# Side-chain changes in a minibinder against a Crateriforma DUF1795 protein

A tyrosine on a β-strand, flanked by leucines and with charged residues nearby, is the most distinctive residue of this site. The target was a DUF1795 domain-containing protein from Crateriforma, possibly a single domain of it, and the binder was a 76-residue minibinder. All structures and binding outcomes described here were computed, not measured.

Target sequence: MPAEFNDHGLRFMYPDNWTVAQDDGSDDAQGVTLELPNGGFLAVEWTDPALTDAQVLAQVGQAMAAEYEDLESESIENADPAAPPTMEFRFYYLDLLIQSRVVLLSSQQRRMLVQIQAEDRDFIANEQVFQAILVQLQNQD

Starting binder: DDEDDEDDEGLSPEERAMRRLVRLVKRMVRKGRYYLIIMVLSRLIERTDDGVVREQLEALLAYVREEKDREFGRRR

The predicted pose of the binder on its target:
Amino acid sequence: MPAEFNDHGLRFMYPDNWTVAQDDGSDDAQGVTLELPNGGFLAVEWTDPALTDAQVLAQVGQAMAAEYEDLESESIENADPAAPPTMEFRFYYLDLLIQSRVVLLSSQQRRMLVQIQAEDRDFIANEQVFQAILVQLQNQD
Amino acid sequence: DDEDDEDDEGLSPEERAMRRLVRLVKRMVRKGRYYLIIMVLSRLIERTDDGVVREQLEALLAYVREEKDREFGRRR
């Protein structure tokens, strides 16, 4: 059964066995995180409007590379100019293969950085749900 | 990494593994790395067939989730 998130100007449906966490203690971060039961997450954060898409993604790539030694990364190039800029990362953590996908979405006057991260098995199982949420975030009223 | 060997003397292999895991979990919580360690603990719980070990892992997972919730204030 789906649940609805409707706050901070965002509206979307998500599985009701996921948990919503909102960042209320950070200096600069404002966003929402959807938590999967087994530790995966989908996090939405508004980006600094002074940075270009490339600068935002470069900062993400640098942070990920500094964090994880065996990181594999890939920028997703898409011929469709309406497709959102995307990076993908894969790394091992204690023998789990972790997949992280970072997408820049623009909705009217705001740009969002969305990070989806889960163990590979869970990422595959929830791929359609992640995409449905991204579509909803892209298509805000 | 710098604290991992000082408590290993006299322990069974299973006891050493659990102590190392507890130290790792505490370090990851201190660093704010909740989701990765939740993934690891969830997989270990799934794979174990020892009820005592499972209870210990579930307690550790509950600890991590409580620390994450305290940091994030999710009831707000």
């Amino acid at each position: 059964m789906p649940a609805e998130f409707n706050d901070h100007g965002l509206r979307f449906m998500y599985p009701d066995n996921w948990t919503v966490a909102q960042d209320d203690g950070s200096d600069d971060a404002q966003g929402v995180t959807l938590e999967l039961p087994n530790g995966g997450f989908l996090a939405v954060e508004w980006t600094d409007p002074a940075l270009t898409d490339a600068q935002v993604l470069a900062q993400v790539g640098q942070a990920m590379a500094a964090e994880y030694e065996d990181l594999e990364s890939e920028s997703i190039e898409n011929a469709d100019p309406a497709a959102p800029p995307t990076m993908e990362f894969r790394f091992y953590y204690l023998d789990l293969l972790i997949q992280s996908r970072v997408v820049l979405l623009s909705s009217q006057q705001r740009r969002m950085l969305v990070q989806i991260q889960a163990e590979d098995r869970d990422f595959i199982a929830n791929e359609q749900v992640f995409q449905a949420i991204l579509v909803q975030l892209q298509n805000q009223d | 990494d710098d604290e991992d060997d000082e408590d290993d003397e006299g322990l069974s292999p299973e006891e050493r593994a659990m102590r190392r895991l507890v130290r790792l979990v505490k370090r990851m919580v201190r660093k704010g790395r909740y989701y990765l360690i939740i993934m690891v603990l969830s997989r270990l719980i799934e794979r174990t067939d020892d009820g005592v070990v499972r209870e210990q892992l579930e307690a550790l997972l509950a600890y991590v989730r409580e620390e994450k919730d305290r940091e994030f204030g999710r009831r707000r």

Each design was made from the best one so far, called the incumbent, and compared with it. All changes were in the binder.

## R33K

When R33K was introduced into the starting design, predicted binding held steady. Lysine at this loop position kept the salt bridge to target E67 but lost arginine's packing against it, and binder L36 lost contact with target I98. Either positive side chain apparently served. The change was not retained.

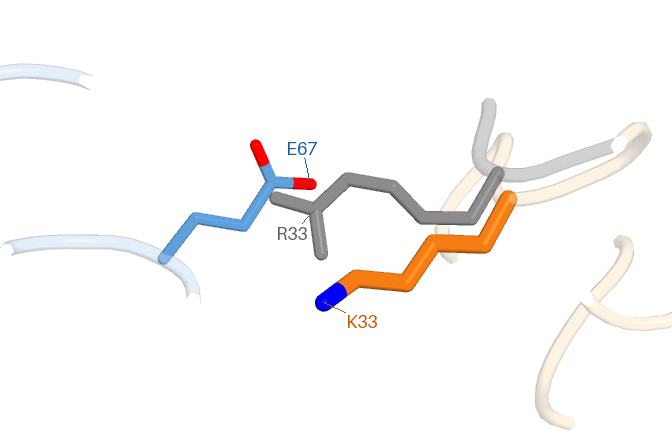
R33K beside target E67, with the old side chain in gray, the new one in orange and target residues in blue. These views use one predicted model apiece and draw its polar contacts as dashes; only those that persist from model to model count as bonds in the text.

## R33Y, Y35M and R43K

The predicted effect of R33Y, Y35M and R43K on affinity was strongly detrimental. No reliable binding arrangement emerged. In the incumbent, R33 had paired with target E67, and on helix 3, Y35 had hydrogen-bonded to target E35 while R43 paired with target E119. The loss could not be assigned to any one change, and the set was discarded.

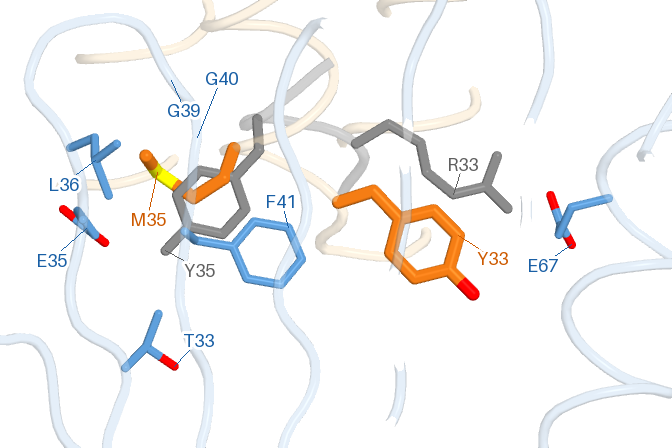
Y35M and R33Y, with target residues including E35, F41 and E67.

## Y35T

The outcome of Y35T was a large loss of predicted binding. The binder could no longer be placed with confidence. Besides its hydrogen bond to target E35, the tyrosine had lain against target E35, G39 and F41. Threonine also has a hydroxyl, but probably lacked the reach and the flat ring to serve this patch. Tyrosine stayed.

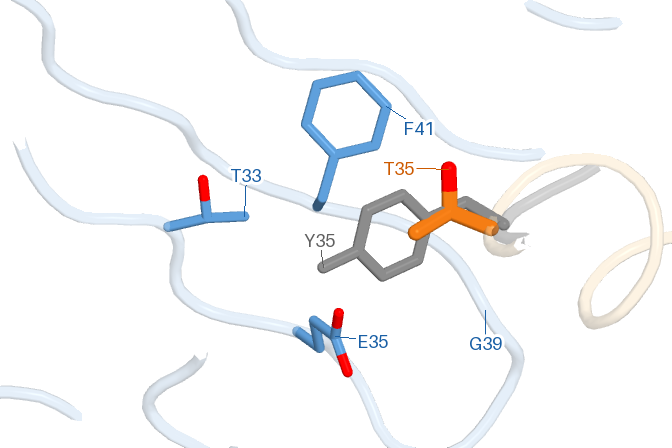
Y35T near target T33, E35, G39 and F41.

## L44R, R47E and L57Y

With L44R, R47E and L57Y introduced, predicted binding improved. None of the original residues had touched the target consistently. On helix 3, E47 now formed a salt bridge with target R121, replacing the one from binder E46, and R44 grazed target L94. Y57, on helix 4, made no lasting contact.

Binder I37, V40 and R43 gained contacts with target Y93, L96 and R121, respectively, while binder M28 loosened from Y93. Reversing a charge near R121 plausibly helped, although no design isolated it. All three changes were carried forward.

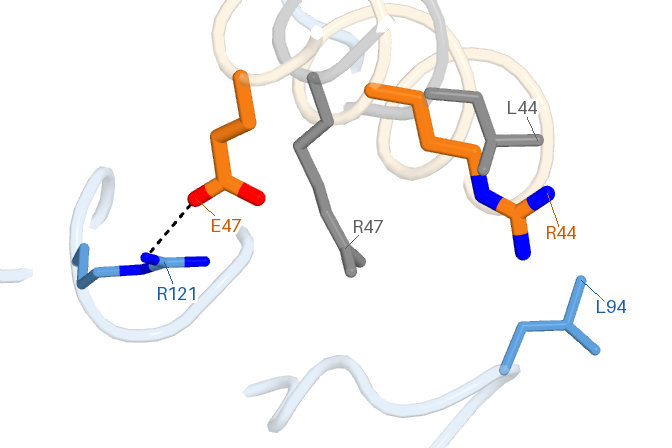
R47E and L44R with target R121 and L94.

## M28E

The expected effect of M28E on affinity was beneficial. The helix 2 methionine had only brushed target Y93, whereas glutamate rested against it and formed a hydrogen bond. A carboxylate is a good acceptor for a tyrosine hydroxyl, which may explain the gain. Binder R44 also picked up a salt bridge to target D95, while binder I37 eased away from Y93. This design became the incumbent.

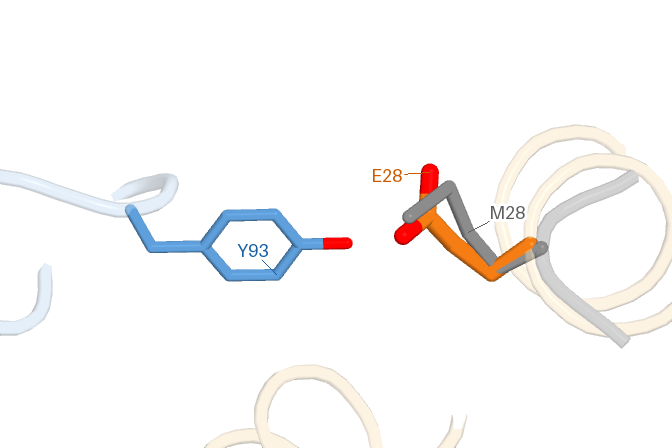
M28E beside target Y93.

## R33L, S42A and R75L

The outcome of R33L, S42A and R75L was no real change in predicted binding. The binder did, however, adopt a different pose. R33 had been only lightly engaged, whereas L33 nestled against target Y68, F91, Y93 and I98. On helix 3, A42 gave up serine's contact with target N38, and in the terminal loop L75 met target D24 more closely than arginine had. The added hydrophobic contact brought no net advantage, and the incumbent stood.

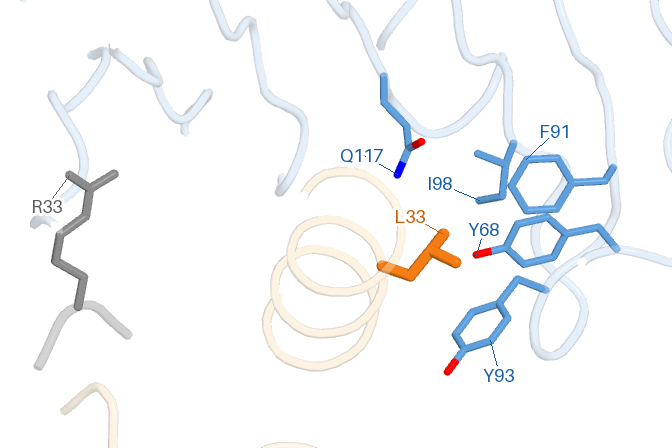
R33L near target Y68, F91, Y93 and I98, with the old binder superimposed on the new pose.

## I37L

When I37L was introduced, modelled binding improved. Isoleucine at this helix 3 position had made only slight contact with target Y93, while leucine settled against it. Binder R33 also gained contact with Y93 and a hydrogen bond to the backbone of target E67, although the bridge from binder R44 to target D95 disappeared. Leucine branches farther from the backbone and favors helices, so it may have fitted better. The change was carried forward.

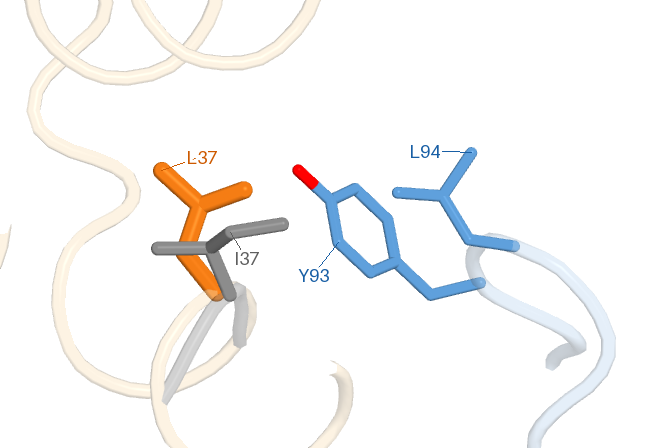
I37L beside target Y93 and L94.

## F72E

No effect on affinity was expected from F72E. The helix 4 phenylalanine had skimmed target Q22, D23, D24 and E35. Glutamate put a negative charge close to target E35 without evident penalty, suggesting a peripheral position. It was not adopted.

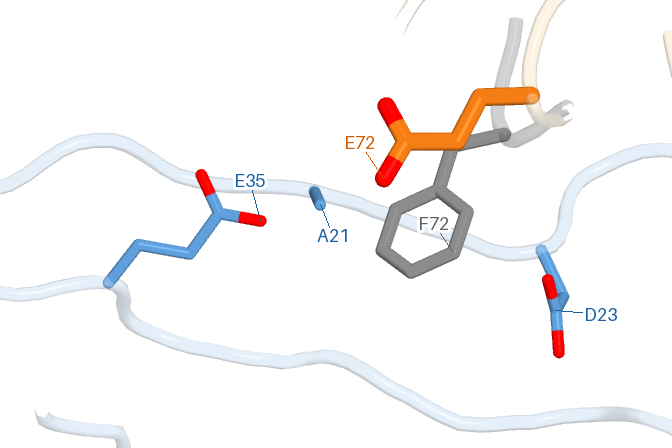
F72E near target A21, D23 and E35.

## R65K

R65K produced no real change in predicted binding. Arginine on helix 4 had hydrogen-bonded to the backbone of target P37, which lysine only just reached. Binder M39 meanwhile gained contact with target I98. The hydrogen bond appeared dispensable, but the incumbent was kept.

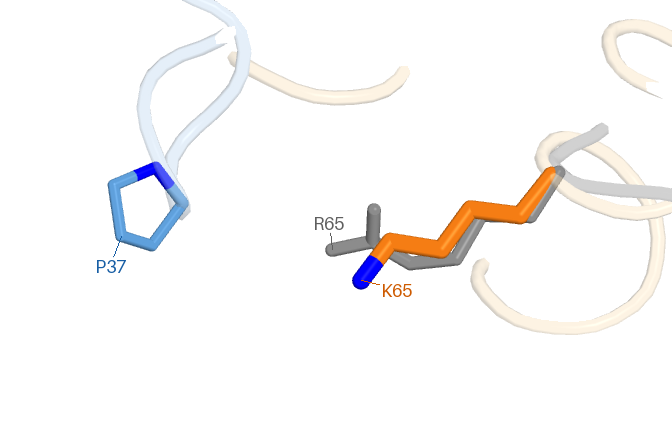
R65K beside target P37.

## R20K

With R20K introduced, computed binding held steady. Neither residue at this helix 2 position made sustained contact with the target, and the charge was conserved, so the interface presumably had little to respond to. R20 remained.

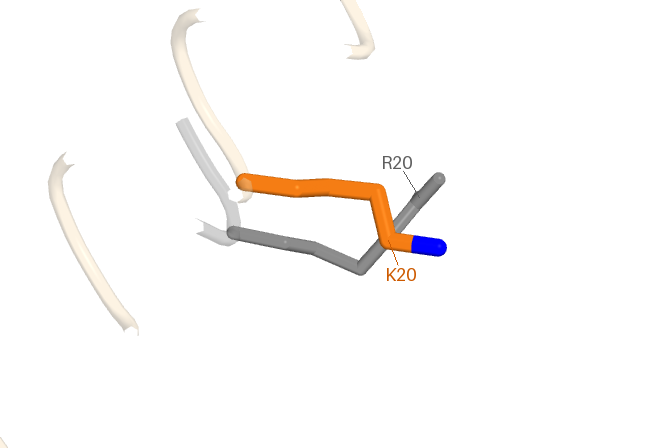
R20K, with no target residue close enough to be drawn.

## L37P

The predicted effect of L37P on affinity was detrimental. Proline still touched target Y93, but binder R33 lost both its contact with Y93 and its hydrogen bond to the target E67 backbone. Proline lacks a backbone amide hydrogen and may have distorted this part of helix 3, displacing the preceding loop. Leucine was kept.

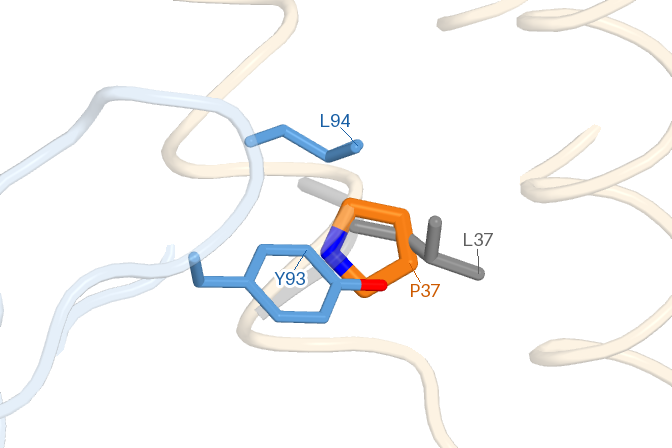
L37P beside target Y93 and L94.

## R33T, R43Q and R65M

The outcome of R33T, R43Q and R65M was a large loss of predicted binding. Binder T33 still touched target Y93 but no longer bonded to target E67. Q43 stayed against target L96 but lost the salt bridges to target E119 and D122 and the contact with R121. M65 lost the hydrogen bond to target P37. Binder E28 also lost its packing with Y93, while binder R76 met target Q22.

Positions 33 and 65 had tolerated other changes, making R43Q a likely contributor, though it was not tested alone. The set was discarded.

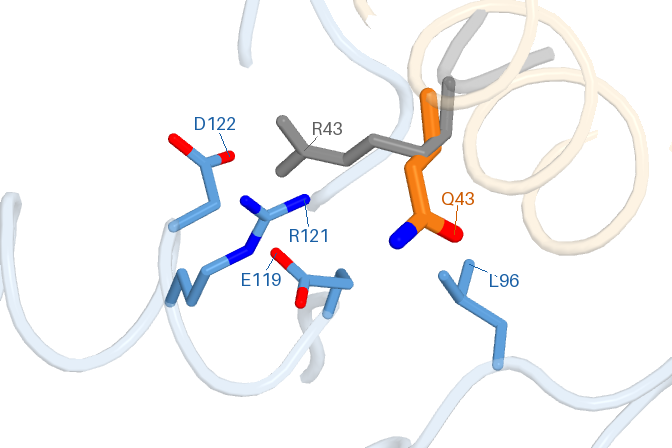
R43Q among target L96, E119, R121 and D122.

## Y35W, M39N and R43D

When Y35W, M39N and R43D were introduced, predicted binding declined steeply. No dependable complex was obtained, so any explanation rested on the old contacts. Tryptophan lacks the hydroxyl available for bonding to target E35. Asparagine is shorter and more polar than the methionine that had covered target G39, Q117 and A118. Aspartate would bring negative charge toward target E119 and D122. Any of these could have contributed, and none was retained.

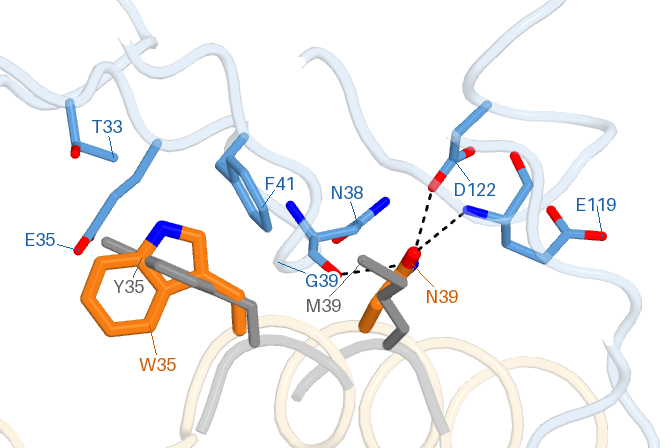
M39N and Y35W, with target residues including E35, N38, G39, F41 and E119.

## R33K with E28 and L37 present

No effect on affinity was predicted for R33K in this background. Lysine kept the salt bridge to target E67 but lost arginine's backbone hydrogen bond and its contact with target Y93, while binder M39 gained contact with target I98. The extra arginine contacts thus seemed to add little, which also cautioned against using them to explain the results at position 37. The incumbent stood.

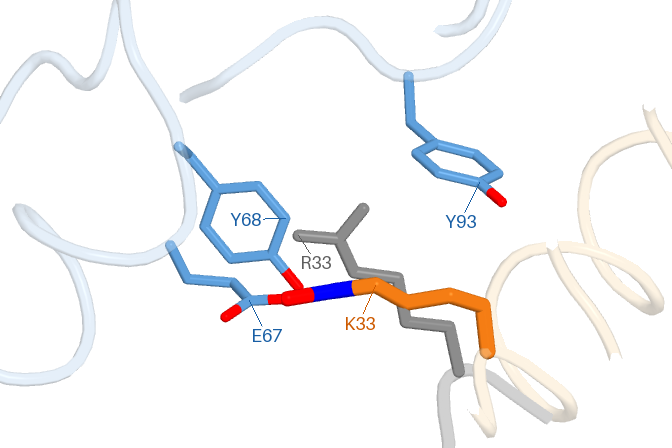
R33K near target E67, Y68 and Y93.

## Y35R, V40T and S42N

The outcome of Y35R, V40T and S42N, all on helix 3, was a large loss of modelled binding. R35 still lay against target E35 and F41, and formed a salt bridge with E35 in place of tyrosine's hydrogen bond. T40 kept valine's contacts with target L94 and L96 but lost Y93. N42 added hydrogen bonds to the backbone of target P37 and N38.

The new polar bonds evidently did not compensate. Losing the aromatic ring or placing a hydroxyl among leucines may have been costly, but these effects were not separated. The changes were dropped.

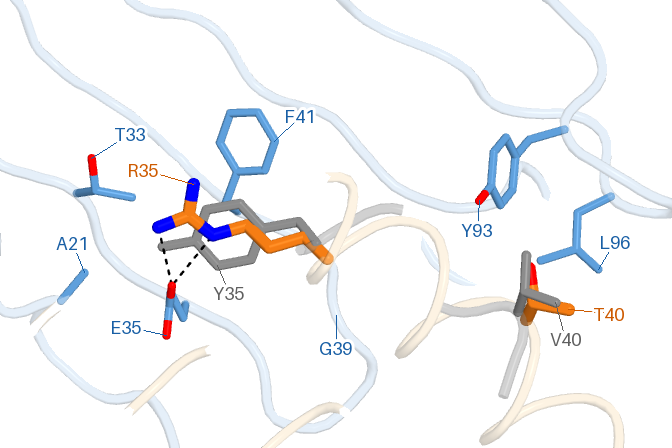
Y35R and V40T, with target residues including E35, F41, Y93 and L96.

## F72W

When F72W was introduced, predicted binding held steady. Tryptophan lay against target A21, Q22 and T33, whereas phenylalanine had made only glancing contacts, and binder K68 drew closer to target E35. As with glutamate, the position appeared to matter little. The change was not retained.

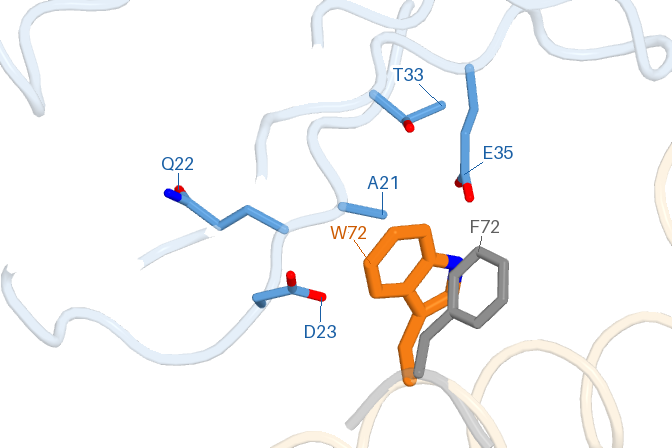
F72W near target A21, Q22, D23, T33 and E35.

## Best design and requirements of the site

The best design carried M28E, I37L, L44R, R47E and L57Y. Its interface was modelled with confidence, and its predicted binding was far better than that of the starting design.

Final binder: DDEDDEDDEGLSPEERAMRRLVRLVKREVRKGRYYLLIMVLSRRIEETDDGVVREQYEALLAYVREEKDREFGRRR

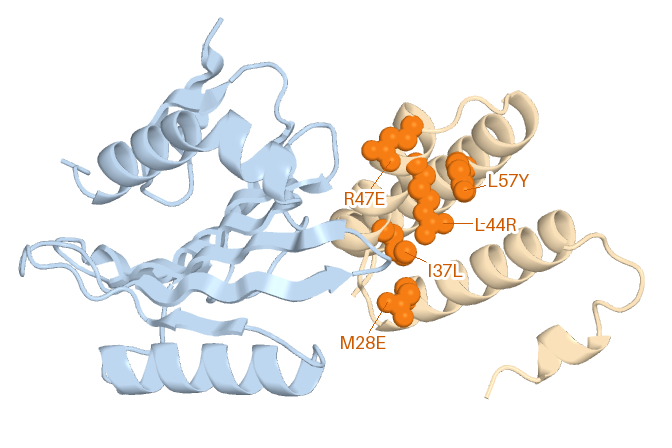
The final complex, with the target in pale blue, the binder in pale orange and the side chains that differ from the start as orange spheres.

The predictions favored an interface carried mainly by helix 3. Around target Y93, they favored leucine at binder position 37 and a hydrogen-bonding glutamate at 28, each supported by a single change. Nonpolar binder L36 and V40 covered the surrounding aromatic and aliphatic residues, and M39 lay over target G39, Q117 and A118, though none of these three was varied alone.

Against target E35 and F41, the predictions favored tyrosine at binder position 35. Every design replacing it fared far worse, although only threonine was tested alone. At the charged end, they favored binder R43 facing target E119 and D122, and binder E47 facing target R121, on evidence from combined changes only. Arginine or lysine suited position 33 beside target E67, and positions 20, 65 and 72 tolerated the single changes tried.

The predictions argued against replacing binder Y35 or placing proline at 37 and, less directly, against replacing R43 or making 39 and 40 polar. Extra contacts at the rim brought no computed gain.